# Reading a minibinder interface on a DUF1798 protein

An arginine on the last helix of the target, a DUF1798 family protein from Bacillaceae, marked the place where a charged surface met a largely hydrophobic stretch. A 65-residue, three-helix minibinder lay across both. All structures here were modelled, and the effects on binding were predicted from them rather than measured.

Target sequence: MEKYSDVMKQSSALLETVDEGLQHMQTLLKHGKYEATISLFEDIVQAFSTIEKSVLNLPEELLTDDIQSLTGKVRNALDSVVDAYEANRYGSVRELLQFTLLPVYRKWAKELNRTFTLYVVS

Starting binder: SEEERRAEFAGLPPEEQIKVIKETNREFSGQEKKLYGLSDEEFDAILDEDAEEAYERIKAIKAAQ

Here is the predicted structure of the unmutated complex.
Amino acid sequence: MEKYSDVMKQSSALLETVDEGLQHMQTLLKHGKYEATISLFEDIVQAFSTIEKSVLNLPEELLTDDIQSLTGKVRNALDSVVDAYEANRYGSVRELLQFTLLPVYRKWAKELNRTFTLYVVS
Amino acid sequence: SEEERRAEFAGLPPEEQIKVIKETNREFSGQEKKLYGLSDEEFDAILDEDAEEAYERIKAIKAAQ
Repeated sequence: MEKYSDVMKQSSALLETVDEGLQHMQTLLKHGKYEATISLFEDIVQAFSTIEKSVLNLPEELLTDDIQSLTGKVRNALDSVVDAYEANRYGSVRELLQFTLLPVYRKWAKELNRTFTLYVVS
Repeated sequence: SEEERRAEFAGLPPEEQIKVIKETNREFSGQEKKLYGLSDEEFDAILDEDAEEAYERIKAIKAAQ
């Protein structure tokens, strides 16, 4: 059984699900449905944590500085969104999502998918 | 098994290794085509470039061992 290949495929599918969740969150924020985004964001944070654990299982040769830096940037962006929710600053949630979280998340997801390819074939 | 897949990959000539990398990368990259509105040709060209880069990374990692 191809245990690592299945884990990497599951992680990649979860990366797509998170991107779809972030896009849905963005739509809800545009329409002023701020409270509806809270549980969606909580699910996104849980999914991020699951993916982050898969990253820690990569061989050290594949855990590049770029992956570690991007992982930290995504976590920092998620933390900033939490802070904005706790301060009831929903305009800040919308801005952080659009200008900080989505761009860094997409760079992170791309680099991870490239790394999963290397892991599966090598 | 993963061991069998890796052994088969290691025995392939470089051009075939790049093809395997490209098809594996296609499995992991499908969302990007949709997200950026790429044509089939644009996506395929990106997959080719990424597969060649990945091949060189694998060579560099193995040479360091």

Each variant was built on the baseline, meaning the best design up to that point, and compared with it. Mutations always refer to the binder.

## The hydrophobic stretch

The mutation p.Ile58Leu changed a helix 3 residue that rested against target Leu118 and Ser122. For this variant, we'd expect weaker binding than the baseline's. It could not be placed reliably on the target. Leucine is the same size as isoleucine but branches farther from the backbone, so shape probably mattered.

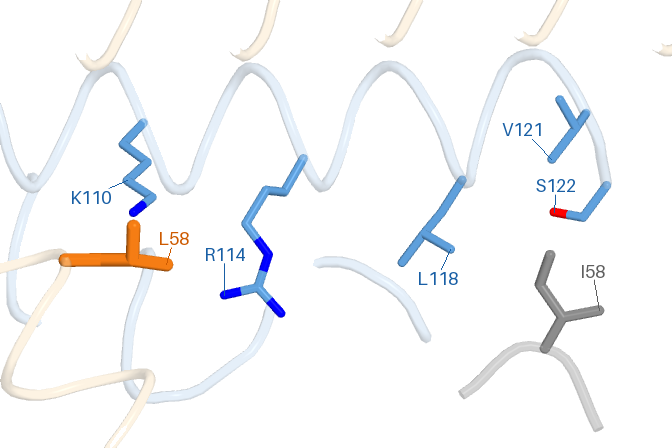
The p.Ile58Leu variant overlaid on the baseline pose, with the old side chain gray, the new one orange and target residues, including Leu118 and Ser122, blue. Only one of the repeated predictions is pictured each time, with dashes for its possible hydrogen bonds; only those that persist from model to model count as bonds in the text.

In helix 2, p.Phe28Val replaced a ring that touched target Met8, Ser12, Asn113, Phe116, Thr117 and Val120, while the residue's backbone hydrogen-bonded to Asn113. When evaluated, the mutation hurt predicted binding. No dependable pose emerged; valine was presumably too short to span the target helices as the ring had.

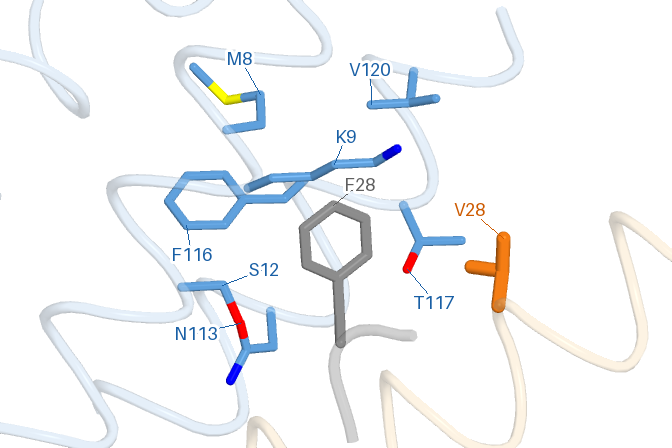
The p.Phe28Val variant on the baseline pose, near target Met8, Phe116 and Val120.

With p.Phe28Thr, a small polar residue took that same spot beside target Met8 and Phe116. This binder was predicted to hold the target less avidly. Its placement was uncertain, but threonine would offer little hydrophobic surface and bring a hydroxyl needing a partner.

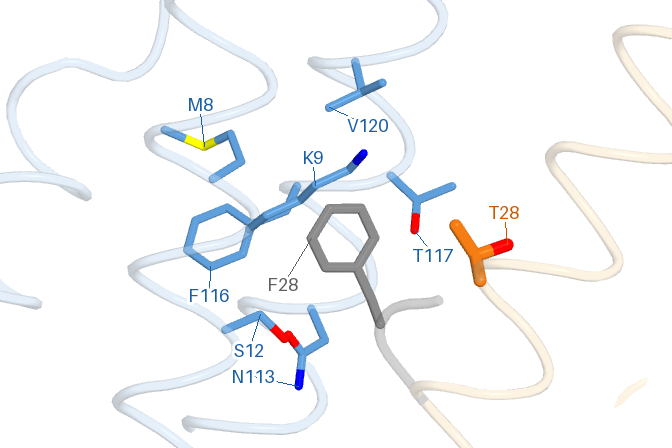
The p.Phe28Thr variant on the baseline pose, near target Met8, Ser12 and Phe116.

Back in helix 3, p.Ile58Ala trimmed the side chain facing target Leu118 and Ser122 to a methyl group. The predicted direction for binding was downward, and no clear pose was found. Taken with the leucine result, this suggested that both isoleucine's bulk and its shape counted. The starting design remained the baseline.

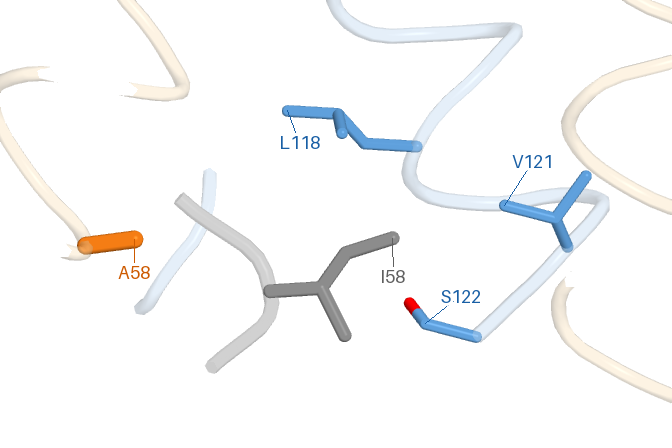
The p.Ile58Ala variant on the baseline pose, beside target Leu118, Val121 and Ser122.

## The chain ends and the central ring

In helix 1, p.Glu2Asn replaced a glutamate that only grazed the target's own Glu2. Here we'd expect stronger binding than the baseline's, and the mutation was carried forward. Asparagine brushed target Lys3, Tyr4 and Ser5, while binder Arg57 lost its salt bridge to target Glu111. Removing a negative charge near another may have helped, though such light contacts are thin evidence.

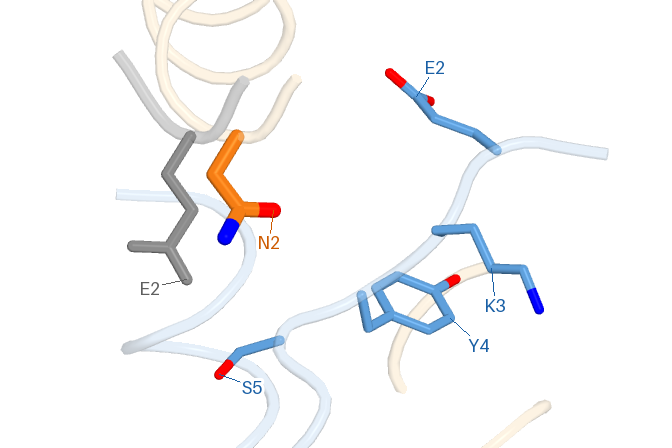
The p.Glu2Asn mutation beside target Glu2, Lys3, Tyr4 and Ser5.

On this new baseline, p.Phe28Thr again replaced the ring lying among target Met8, Phe116 and Val120. The mutation hurt computed binding badly and left no trustworthy pose. The altered N-terminus apparently could not make up for the missing aromatic packing.

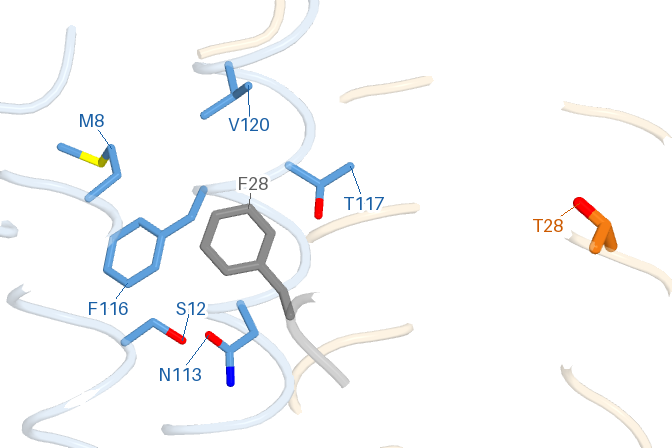
The p.Phe28Thr variant on the updated baseline's pose, near target Met8, Phe116 and Val120.

Near the end of helix 3, p.Lys62Tyr replaced a lysine that scarcely reached target Ser122. With tyrosine, the binder was expected to bind less avidly, so lysine stayed. The new residue lay against target Ser122 and hydrogen-bonded to its backbone. Those added contacts did not explain the decline.

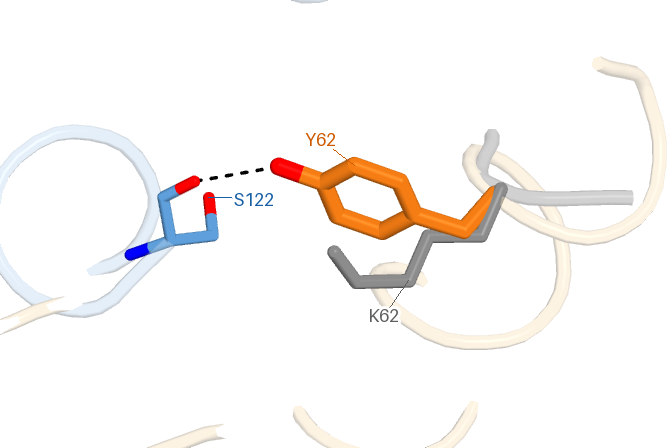
The p.Lys62Tyr mutation next to target Ser122.

## The charged flank

The mutation p.Ile46Met altered a helix 3 position with no persistent target contact. Predicted binding moved upward, and methionine joined the baseline. It only skimmed target Lys110 and Arg114, but binder Gln31 gained a hydrogen bond to target Glu20, and binder Asp50 and Arg57 formed salt bridges to target Lys110 and Glu111, respectively. A flexible, unbranched side chain may have let the helices settle differently.

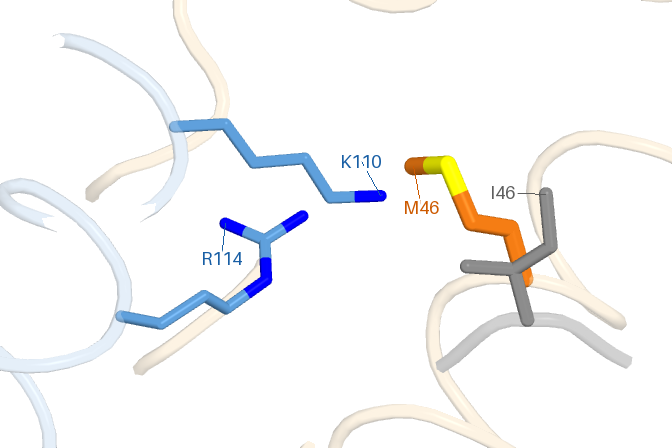
The p.Ile46Met mutation near target Lys110 and Arg114.

In helix 2, p.Leu35Trp enlarged a residue resting against target Asp19 and Arg106. We'd expect this variant to bind more strongly, and it became the baseline. Tryptophan kept those neighbours, reached target Ala109 and hydrogen-bonded to Asp19. Indole's broad face and NH donor plausibly suited this mixed surface.

Elsewhere, binder Arg5 gained packing and a hydrogen bond at target Val120, and binder Asn25 settled against target Arg114. The hydrogen bond and salt bridges that had arrived with methionine disappeared, so the effect may not have been purely local.

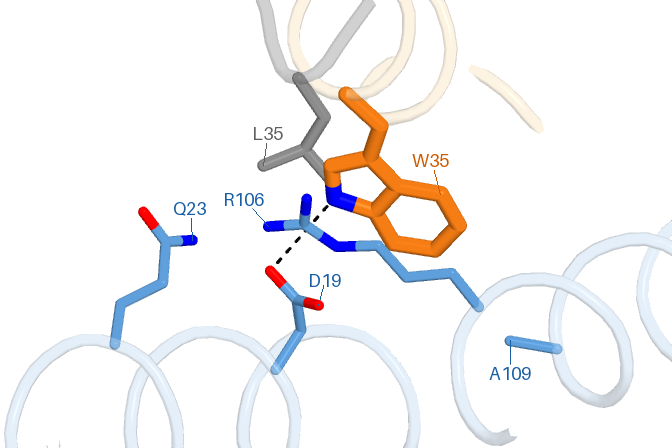
The p.Leu35Trp mutation among target Asp19, Gln23, Arg106 and Ala109.

## Opposite edges of the site

In helix 1, p.Phe9Ser exchanged a ring lying against target Val121 for a small polar group. Predicted binding went sharply downward, with no reliable placement. Serine probably could not cover the valine, and the ring may also have supported the binder's own fold.

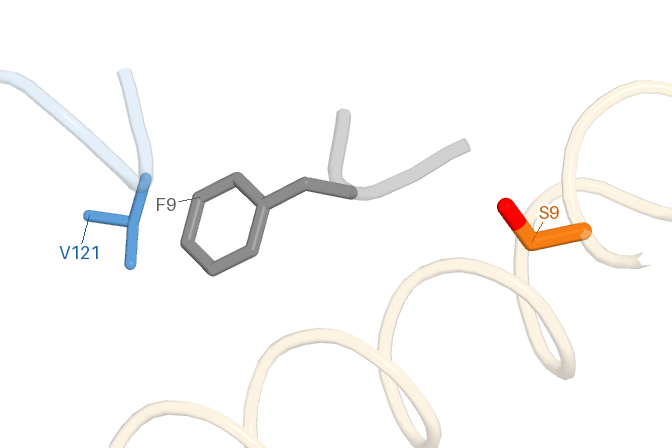
The p.Phe9Ser variant on the baseline pose, beside target Val121.

At the other edge, p.Trp35Arg replaced the indole that hydrogen-bonded to target Asp19 and touched Arg106 and Ala109. Expected binding was weaker than the baseline's, so tryptophan stayed. Arginine formed a salt bridge with target Asp19, but sat near the like-charged Arg106 and no longer packed against Ala109. Binder Arg5 and Glu32 also lost contacts. Repulsion and reduced packing likely outweighed the new ion pair.

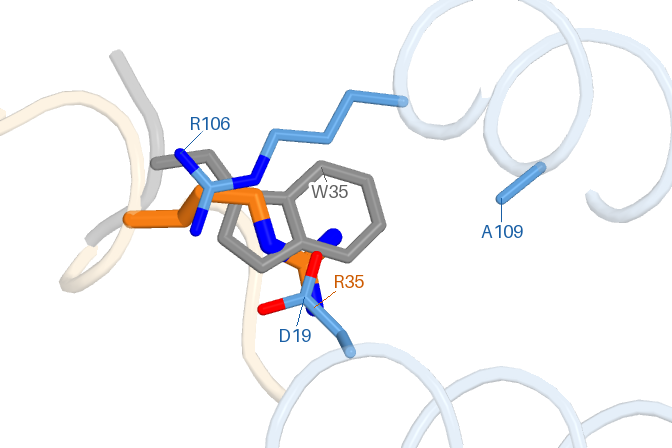
The p.Trp35Arg mutation beside target Asp19, Arg106 and Ala109.

## Around target Arg114 and Leu118

The helix 3 mutation p.Asp50Leu replaced an aspartate that lay against target Arg114 and formed a salt bridge with it. On evaluation, it hurt predicted binding. The binder adopted another pose, with leucine against target Lys53. The charge pair had probably helped to hold the original alignment.

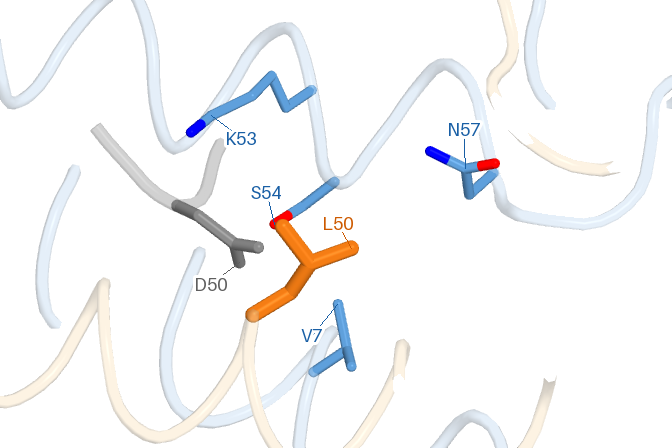
The p.Asp50Leu mutation near target Val7, Lys53, Ser54 and Asn57, with the baseline binder overlaid on the new pose.

In helix 2, p.Asn25Leu swapped out an amide that touched and hydrogen-bonded to target Arg114 and Thr117. With leucine, the binder was predicted to bind far less avidly. It relocated, putting leucine against target Val45, Leu78 and Asp79, with a backbone hydrogen bond to target Arg75. Similar size seemingly could not substitute for the amide's hydrogen bonds.

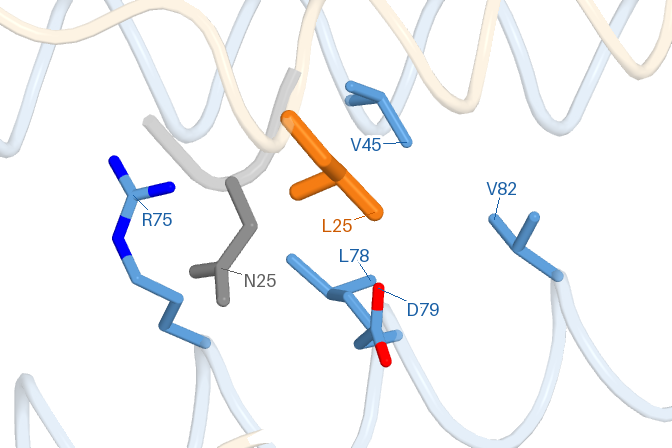
The p.Asn25Leu mutation near target Val45, Arg75, Leu78 and Asp79, with the baseline binder overlaid on the new pose.

The mutation p.Ala54Lys lengthened a helix 3 residue in faint contact with target Leu118. The computed direction for binding was steeply downward. The pose changed, and lysine found no lasting partner. A long, positive side chain may have been hard to accommodate beside the target's leucine.

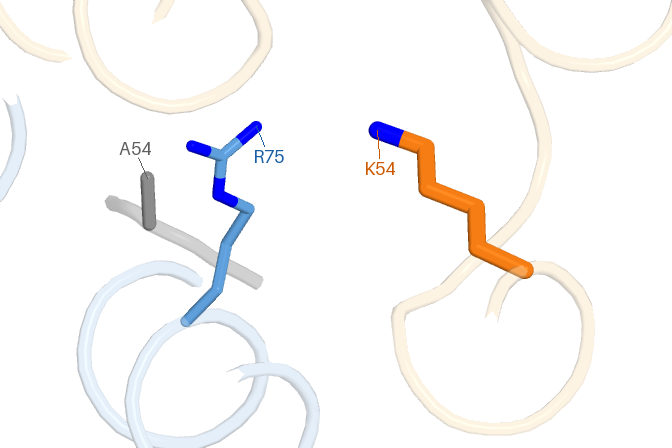
The p.Ala54Lys mutation and target Arg75, with the baseline binder overlaid on the new pose.

In helix 2, p.Ser29Asn replaced a serine hydrogen-bonded to target Arg114. We'd expect much weaker binding than the baseline's. Asparagine leaned on target Asn113 instead. Binder Asn25 lost its packing against target Arg114, and binder Glu32 lost its bonds to target Asn113 and Arg114. New salt bridges linked binder Glu32 to target Lys110 and binder Glu53 to target Arg114, but apparently did not offset the disturbed polar network.

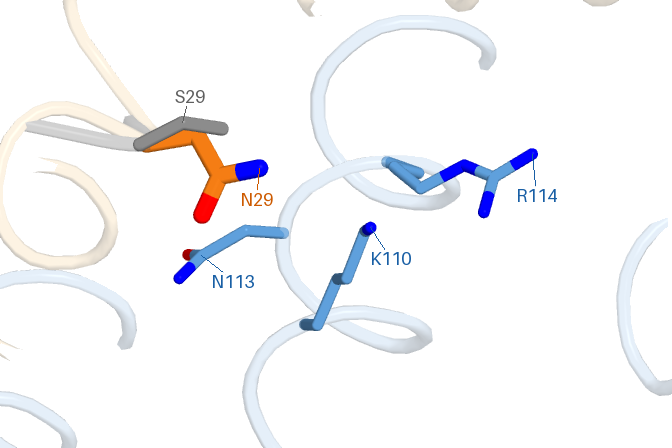
The p.Ser29Asn mutation among target Lys110, Asn113 and Arg114.

The mutation p.Met46Trp put an indole where methionine had skimmed target Lys110 and Arg114. It hurt modelled binding severely, and no convincing pose emerged. Since methionine also outranked isoleucine, flexibility may have mattered more here than hydrophobic bulk.

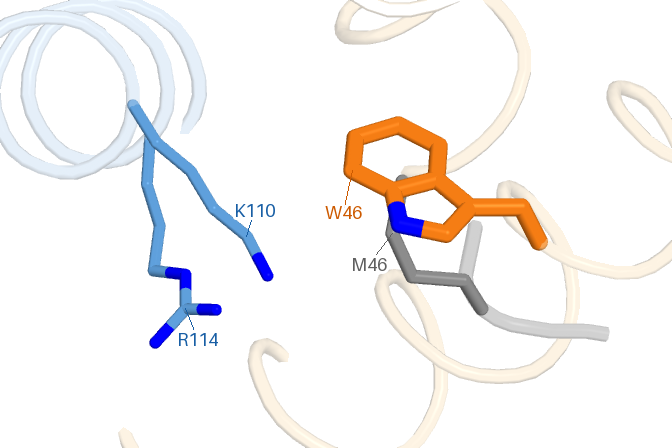
The p.Met46Trp variant on the baseline pose, near target Lys110 and Arg114.

## The whole interface

The best design was p.Glu2Asn/p.Ile46Met/p.Leu35Trp. Its predicted binding was far better than the starting design's, and its interface was modelled with confidence.

Final binder: SNEERRAEFAGLPPEEQIKVIKETNREFSGQEKKWYGLSDEEFDAMLDEDAEEAYERIKAIKAAQ

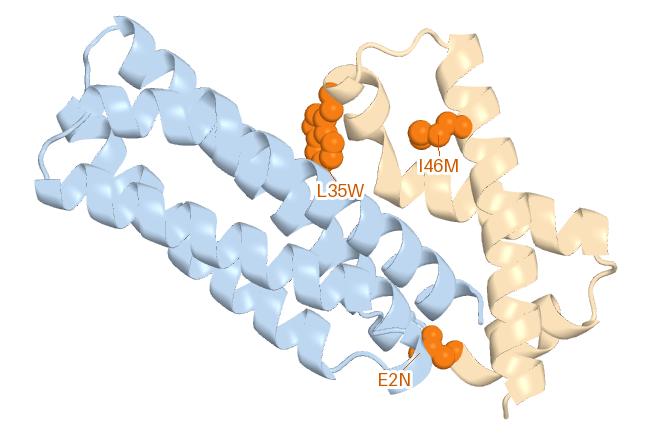
The final complex, with the target pale blue, the binder pale orange and the p.Glu2Asn/p.Ile46Met/p.Leu35Trp side chains as orange spheres.

For the hydrophobic stretch, the predictions favored binder Phe28 spanning the target helices, Phe9 against target Val121, and Ile58 with a small Ala54 beside target Leu118. Around target Arg114, they favored short polar or acidic partners: binder Asn25, Ser29 and Asp50. At the margins, they preferred binder Trp35 for packing and hydrogen bonding at target Asp19, along with a flexible Met46 and a neutral Asn2.

They argued against shrinking the binder's phenylalanines, reshaping Ile58, making positions 25 or 50 hydrophobic, and enlarging 29, 46 or 54. They also disfavored arginine at 35 and tyrosine at 62, where an attractive new contact came with weaker predicted binding overall.